# Nanobody side chains against the formate hydrogenlyase regulator HycA

The site on bacterial formate hydrogenlyase regulatory protein HycA posed a problem of mixed chemistry. Aromatic rings and small hydrophobic groups lay among carboxylates, amides and exposed backbone, so a binder had to cover nonpolar surface while leaving polar groups with partners. All structures and binding effects here were computed, not measured, and may be mistaken.

Target sequence: MAVPEIIPIGYEPDYHTDTIGHWEGGQFLGSVVAAFPEGYTHTDDWPAHKRWYAVLHTFDTAGHHLNSRIERTGTDDNHRTAVDAAQERLKQWLDTLPGHRFDDIAIRPFRHEADDVLFGLVIETFEGTEHVELYPNNLGFYEPWDGLYDT

Starting nanobody: QVQLQESGGGLVAAGGSLRLSCAASGNTSRILIMGWYRQAPGKERELVASILRFGRTNYADSVKGRFTISRDNAKNTVYLAMASLKPEDTAVYYCAAEEDTYGGNGGHLGPDSAYWGQGTQVTVSS

Folding the sequences together gives this model.
């Protein structure tokens, strides 16, 4: 199946896409997410390796990626502290976006690697079928391209 | 509630192959990652392999190159193809699945997974 050039992503205030929308400069996609570094294999001390990030991607009005702000705020060893810090940092970054509002967005695929973690909206192929995945959120978008996703 | 049912275990000679299956049923829409743990007598459970819904995999070092995990999303089923089996692969193999959580689970199947199968015995004779 063909992936469209622009991927709709639906605003869901009570689920995973709760920090997306528009601002005077275009669009934004924010999240508080956990990730393991690329290549990580499971160990008994996994909470020290599960990292928390504040993430804010910005895009122009046509959906082209402009910038990413990404900050590691801790690990799952200090879960509450790490999550609270990421949430606070994302709020601070959103406050720098003039006129921001939460609503549906439509953006183009992009990749941004930082801190040994893949971030971005990436076209993937599984058994001959293309879909789009938001990393490291692990949200999958596919036909009918209505902004809904599976996890 | 999600139920996991393993099948495909058994007795096999060293150097042989087996294919394990794990079918998920129930409210499977919240399942993010599935995979396999194993436990040999007197040992702790260890992760063998895991797979995300759209195919990204992770393997224990001890099985890399010999085992392959795969997933059929239409059937809500995960498979473990085991080749070049060794006596040290003898264990009860458990299917596990992890739910979607705030901020995700980082793309890994943890030992505190939400759902576990009842296990299937794999015995590799020398």
């Amino acid at each position: 199946m063909a992936v469209p050039e622009i991927i709709p992503i639906g605003y869901e205030p009570d689920y995973h896409t709760d920090t997306i929308g528009h601002w005077e400069g275009g669009q934004f996609l924010g999240s508080v997410v956990a990730a393991f570094p690329e290549g990580y294999t499971h160990t008994d001390d996994w909470p020290a390796h599960k990292r928390w990030y504040a993430v804010l991607h910005t895009f122009d009005t046509a959906g082209h990626h402009l910038n990413s702000r990404i900050e590691r705020t801790g690990t799952d060893d200090n879960h509450r502290t790490a999550v609270d810090a990421a949430q606070e940092r994302l709020k601070q970054w959103l406050d720098t976006l003039p006129g921001h509002r939460f609503d549906d967005i439509a953006i183009r695929p992009f990749r941004h690697e930082a801190d040994d973690v893949l971030f971005g909206l990436v076209i993937e192929t599984f058994e001959g079928t293309e879909h789009v995945e938001l990393y490291p959120n692990n949200l999958g978008f596919y036909e009918p391209w209505d902004g809904l996703y599976d996890t | 509630q999600v139920q996991l049912q393993e099948s495909g275990g058994g007795l096999v000679a060293a150097g042989g192959s087996l294919r394990l299956s794990c079918a998920a049923s129930g409210n499977t829409s919240r399942i993010l990652i599935m995979g396999w743990y194993r436990q040999a007598p007197g040992k702790e459970r260890e992760l063998v392999a895991s797979i995300l819904r759209f195919g990204r995999t992770n393997y224990a070092d001890s099985v890399k190159g010999r085992f392959t995990i795969s997933r059929d999303n239409a059937k809500n089923t995960v498979y473990l193809a085991m080749a070049s089996l060794k006596p040290e692969d003898t264990a009860v193999y458990y299917c596990a699945a992890e739910e979607d959580t705030y901020g995700g689970n980082g793309g890994h199947l943890g030992p505190d997974s939400a759902y576990w199968g009842q296990g299937t015995q794999v015995t590799v004779s020398s």

Residues were numbered sequentially along each chain, without an antibody numbering scheme. Every change was made in the nanobody, and each step was compared with the reference, the best design up to that point.

## CDR3 and neighbouring CDR2 positions

The first step, D100G, removed a CDR3 carboxylate that hydrogen-bonded to target Y15 and H16 and rested against H16 and T151. Predicted affinity was far lower, and the variant could not be placed reliably. Glycine probably cost both the polar anchoring and the packing.

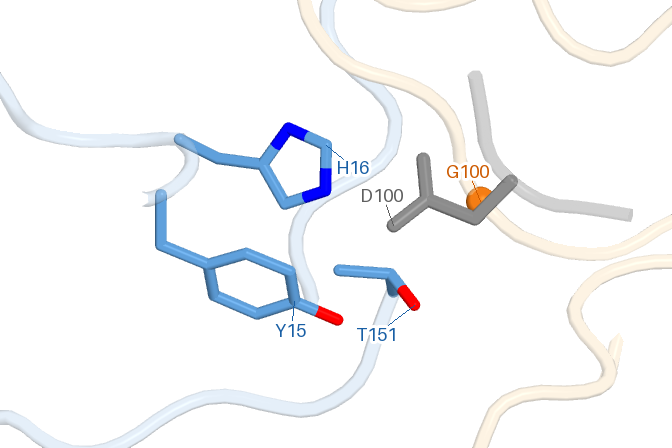
D100G beside target Y15, H16 and T151, with the old side chain in gray, the new one in orange and target residues in blue. Only one of the repeated predictions is pictured each time, with dashes for its possible hydrogen bonds; the description keeps to bonds found in a majority of the models.

G104N added an amide where a CDR3 glycine had grazed target A34 and K50. The change was predicted to weaken binding greatly, and no dependable pose emerged. The adjacent binder residue G103 formed a backbone hydrogen bond with target A34, an approach that may have left little room for a side chain.

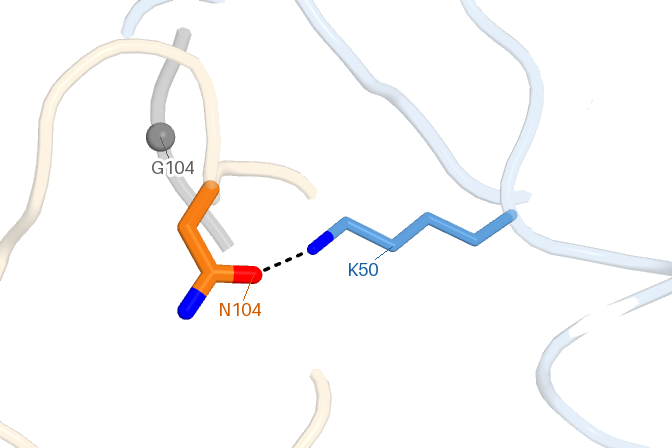
G104N with target K50.

R56L/G104Q/N105T altered the same glycine, a CDR2 arginine lying against target Y135, and a CDR3 asparagine that brushed target F36 and K50. The modelled interface deteriorated sharply, leaving the binding geometry uncertain. Losing G104 might have sufficed, but the changes were not separated.

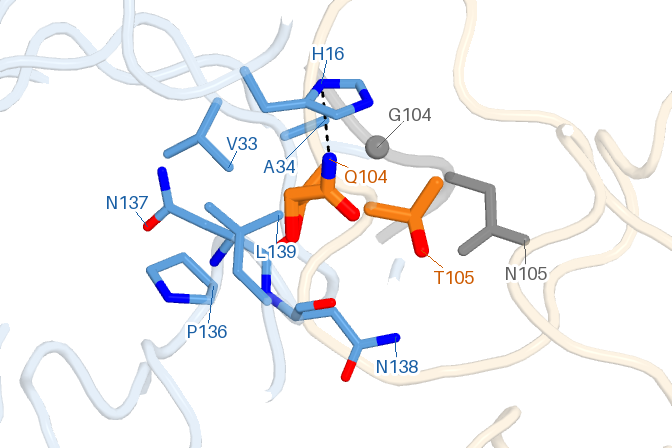
G104Q and N105T with target H16, V33, A34 and P136 to L139.

In G55S/Y59D/G106S, CDR2 residue G55 had skimmed target F126, Y59 had lacked a steady partner, and CDR3 residue G106 had lightly met target A34, A35, F36 and N138. The combination was expected to reduce affinity severely and gave no trustworthy pose. Either serine could have disturbed a turn, although the new charge was also a possible cause.

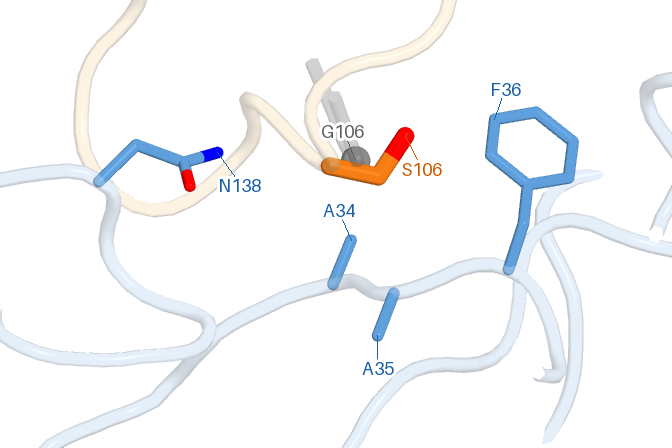
G106S with target A34, A35, F36 and N138.

L52T shortened a CDR2 leucine that only just reached target N138. Predicted affinity was essentially unchanged, and the starting design remained the reference. Threonine made no steady contact, while binder R56 gained a salt bridge to target E124 and a hydrogen bond to Y135. The leucine's marginal contact appeared dispensable.

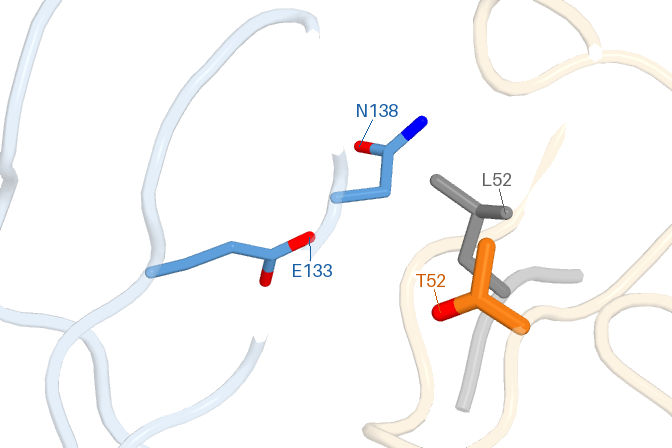
L52T with target E133 and N138.

G104R placed a long cation at the glycine beside target A34 and K50. It was predicted to destabilize the complex greatly, and no pose was well supported. Repulsion from the lysine was conceivable, but lack of space or a need for glycine's flexibility would also explain the neutral asparagine's result.

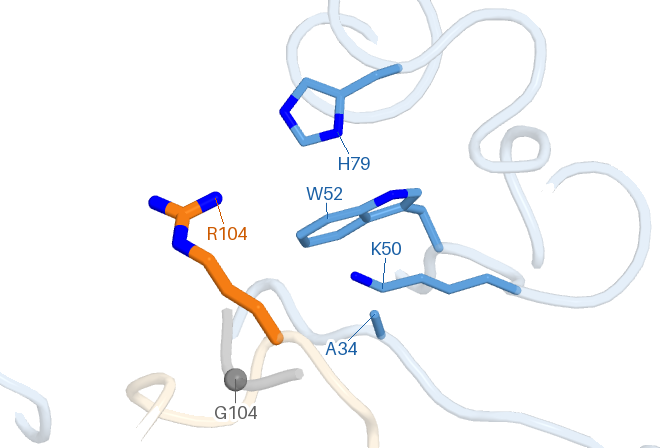
G104R with target A34, K50, W52 and H79.

## The W46 edge and the aromatic contacts

P111E replaced a CDR3 proline that sat against target H42 and W46. This change was predicted to strengthen binding, and the variant became the reference. Glutamate merely grazed W46, so the contacts did not explain the gain. Release of proline's backbone constraint was one possibility.

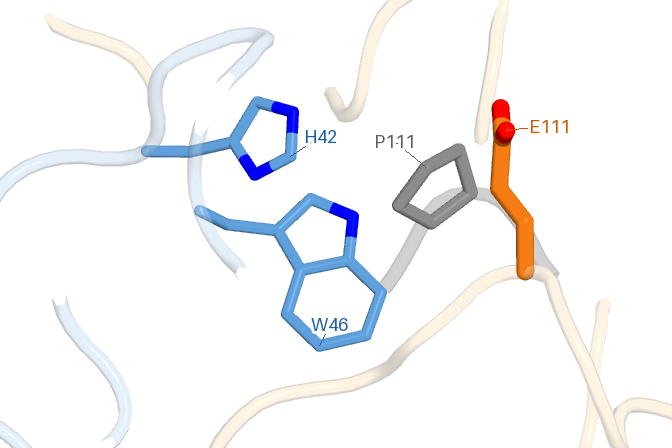
P111E with target H42 and W46.

R56S/Y59F/Y102F followed. In this reference, R56 formed a salt bridge with target E133 and hydrogen bonds with Y135 and N138, while Y59 brushed target T41. CDR3 residue Y102 covered target V32 and V83 and hydrogen-bonded to Q87. Predicted affinity fell steeply, with no credible placement. Removing the guanidinium and both hydroxyls plausibly stripped away polar anchors, though no individual change could be blamed.

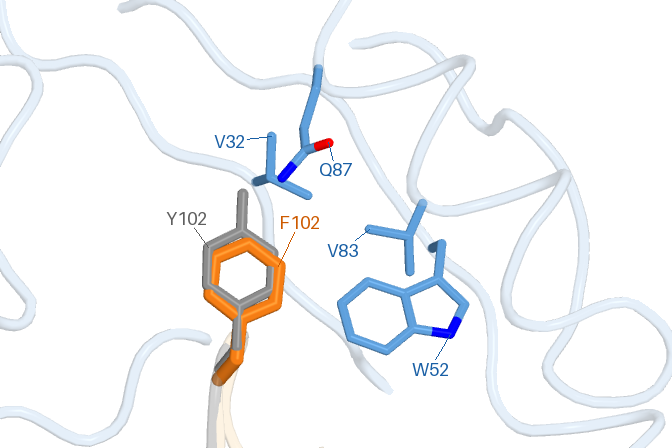
Y102F with target V32, W52, V83 and Q87.

G104Y introduced a ring at the glycine that skirted target A34 and K50. The modelled interface deteriorated drastically, and the pose was unresolved. Amide, cationic and aromatic replacements had now fared alike, suggesting that the loop needed glycine's size or backbone freedom.

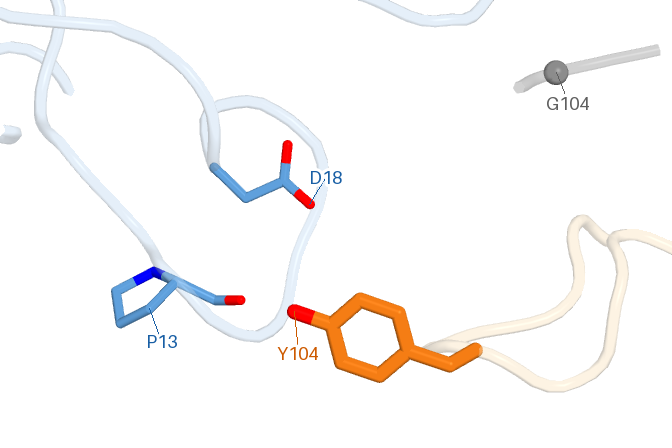
G104Y laid onto the earlier design's pose, with target P13 and D18.

F54L exchanged the CDR2 ring that lay across target H131, G140, Y142 and D150 for a branched aliphatic group. It was expected to reduce affinity. Leucine kept H131 and G140 but no longer reached Y142 or D150. Binder R53 also lost a hydrogen bond to the target T151 backbone, and binder H108 lost its packing against target H42. The patch seemed to need the breadth of a ring.

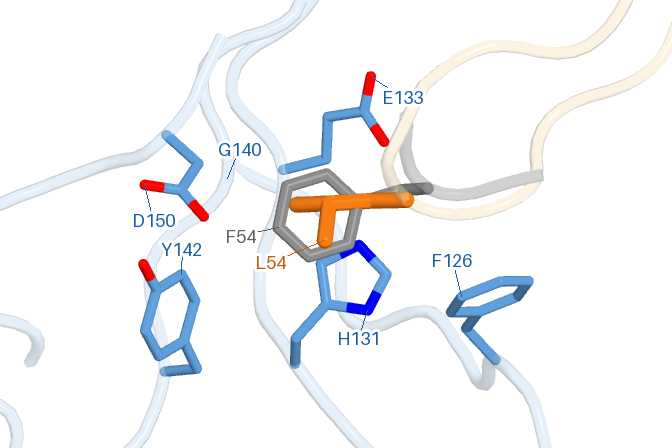
F54L with target F126, H131, E133, G140, Y142 and D150.

## The target's C-terminus and the CDR3 flanks

L32Q changed a CDR1 leucine resting on T151, the last residue of the target chain. Predicted affinity was higher, and Q32 joined E111 in the reference. Glutamine preserved the packing, and its amide may have suited the polar chain end better than a hydrocarbon did.

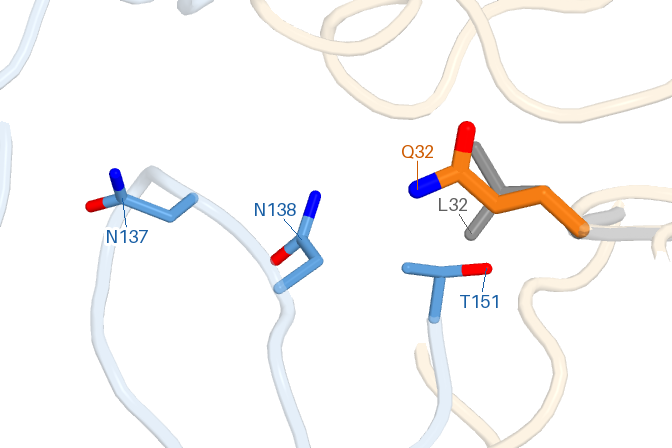
L32Q with target N137, N138 and T151.

T101S removed a methyl group from a CDR3 threonine in slight contact with target H16. Binding was predicted to weaken greatly, and the variant had no reliable pose. So light a contact did not account for this. The branched side chain may instead have shaped the loop between binder D100 and Y102.

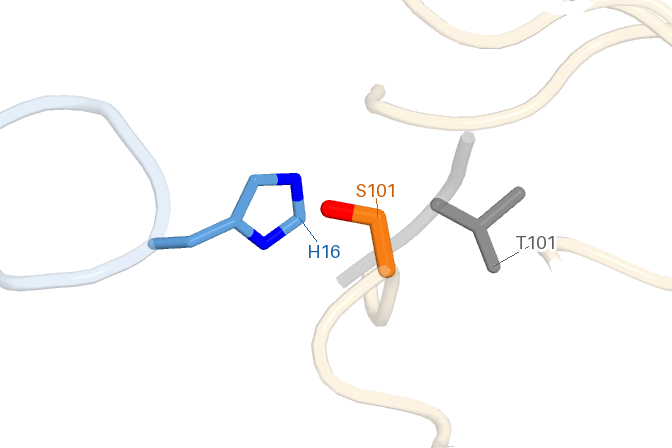
T101S with target H16.

Y59W/E99L/G110D combined a CDR2 position that skimmed target T41 and H42, a CDR3 glutamate without a steady partner, and a CDR3 glycine at the margin of target W46. The set was predicted to stabilize the complex and was carried forward whole. W59 remained peripheral and L99 made no steady contact, but D110 packed against W46, and binder H108 gained a hydrogen bond to target H42. Binder L52, D61 and D100 lost interactions with target N138, T41 and H16, respectively. A better fit around H42 and W46 may have outweighed these losses, but credit could not be assigned to one change.

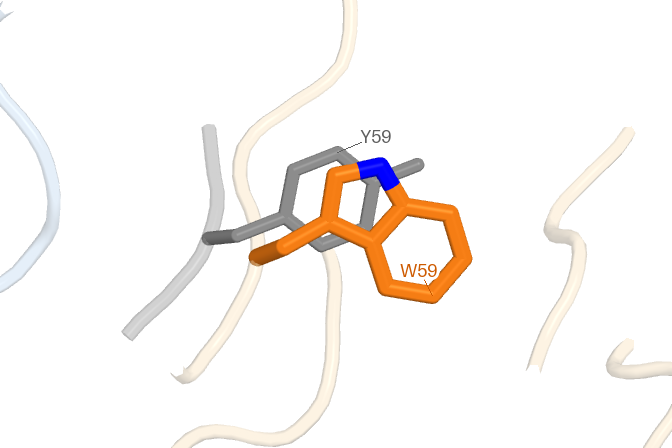
Y59W, with no target residue close enough to be drawn.

G107L put a bulky group on a CDR3 glycine that lightly touched target N138. It was expected to reduce affinity sharply, and the arrangement of the partners became uncertain. As at binder position 104, crowding or lost flexibility was a likely cause.

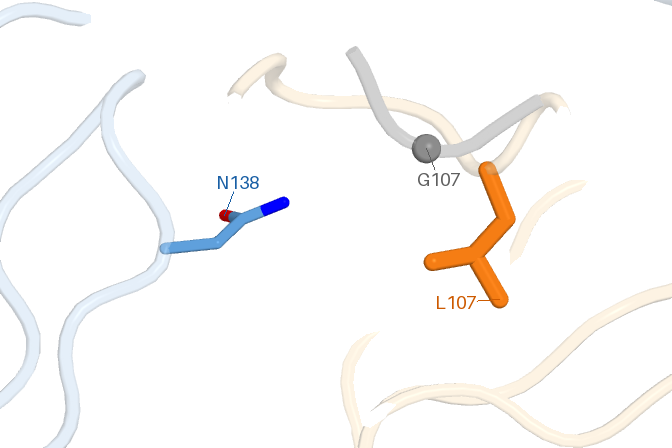
G107L with target N138.

## Polar groups around D150 and T151

F54Y added a hydroxyl to the ring covering target H131, G140, Y142 and D150. Predicted affinity stayed about level, and F54 was retained. Tyrosine hydrogen-bonded to D150 and reached target F126 but lost Y142. Meanwhile, binder R53 stopped packing on target T151, and binder Q32 lost the hydrogen bond it made to that residue's backbone in the reference. Gains and losses apparently cancelled.

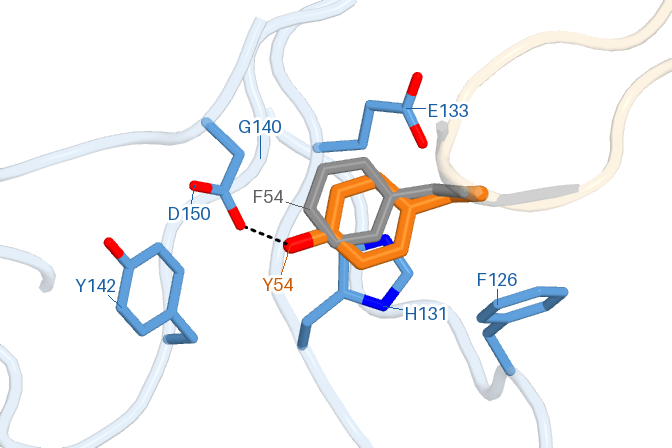
F54Y with target F126, H131, E133, G140, Y142 and D150.

R30D reversed the charge of a CDR1 arginine on the fringe of target Y15 and T151. The modelled interface deteriorated. Aspartate found no steady partner, and Q32 lost its bond to the T151 backbone, although binder D100 regained its hydrogen bond to target H16. An added negative charge was perhaps unfavorable near the target's acidic end.

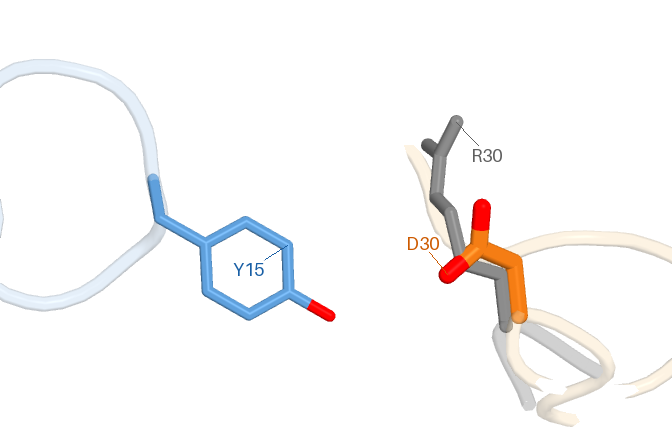
R30D with target Y15.

Q32L/W59Y/E111P restored three starting residues. Q32 had packed on and hydrogen-bonded to target T151, W59 had brushed target T41 and H42, and E111 had no steady contact. Predicted affinity was lower. Leucine kept only the packing, tyrosine grazed T41 alone, and proline met target W46, while binder framework residue E44 lay close to the like-charged target D44. The result agreed with the earlier individual gains at positions 32 and 111 but did not isolate position 59.

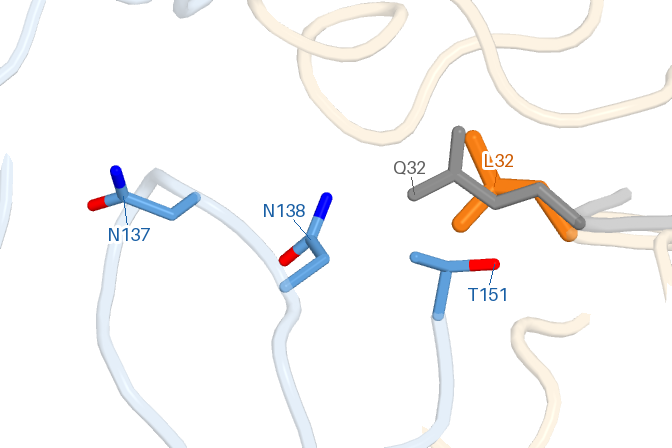
Q32L with target N137, N138 and T151.

D100I substituted a hydrophobic group for the aspartate that packed against target Y15, H16 and T151 and hydrogen-bonded to Y15 and T151. It was predicted to weaken binding. Isoleucine kept the packing without the hydrogen bonds, and Q32 lost its bond to the T151 backbone. The penalty was milder than for glycine, albeit against a different reference, suggesting that bulk and polarity both contributed.

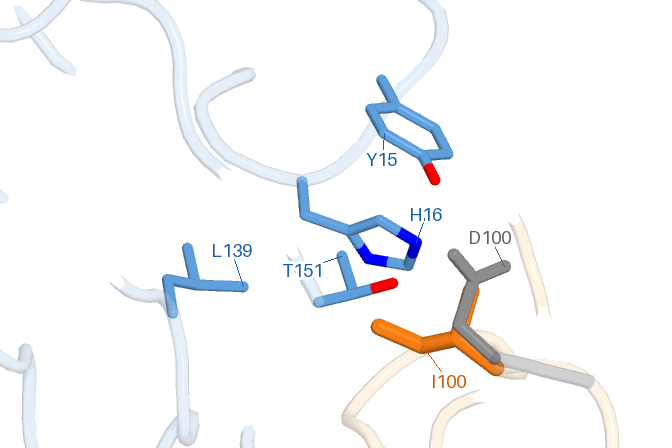
D100I with target Y15, H16, L139 and T151.

## The resulting interface

The best design overall carried L32Q/Y59W/E99L/G110D/P111E. Its interface was modelled with confidence, and its predicted affinity was far higher than that of the starting nanobody.

Final nanobody: QVQLQESGGGLVAAGGSLRLSCAASGNTSRIQIMGWYRQAPGKERELVASILRFGRTNWADSVKGRFTISRDNAKNTVYLAMASLKPEDTAVYYCAAELDTYGGNGGHLDEDSAYWGQGTQVTVSS

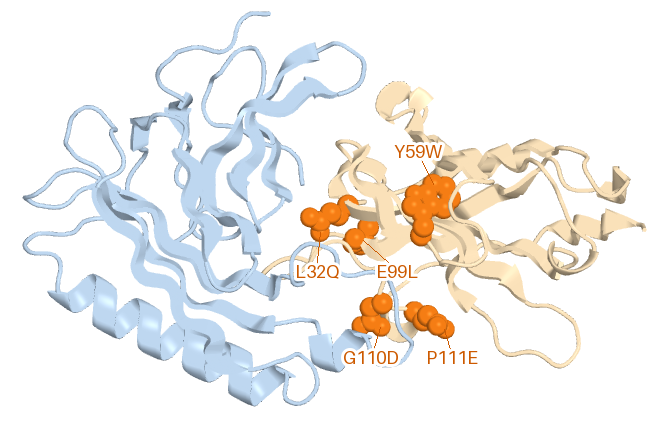
The final complex, with the target in pale blue, the binder in pale orange and side chains that differ from the start as orange spheres.

Around target Y15 and T151, the predictions favored side chains that both packed and hydrogen-bonded: aspartate at binder position 100 and glutamine at 32. Over target H131 and G140 they favored an aromatic ring at 54, either phenylalanine or tyrosine. Binder R56 engaged target E133, Y135 and N138, and binder Y102 covered target V32 and V83 while bonding to Q87, although neither was tested alone. Binder R53 lay against target D150 and T151, and binder L47, H108 and D110 met the target surface at H42 and W46.

The predictions also favored preserving residues that probably shaped CDR3, namely T101, G104 and G107, around the backbone bond from G103 to target A34. They disfavored side chains at 104 and 107, serine at 101, proline rather than glutamate at 111, leucine at 54, an acid at 30 and removal of the carboxylate at 100.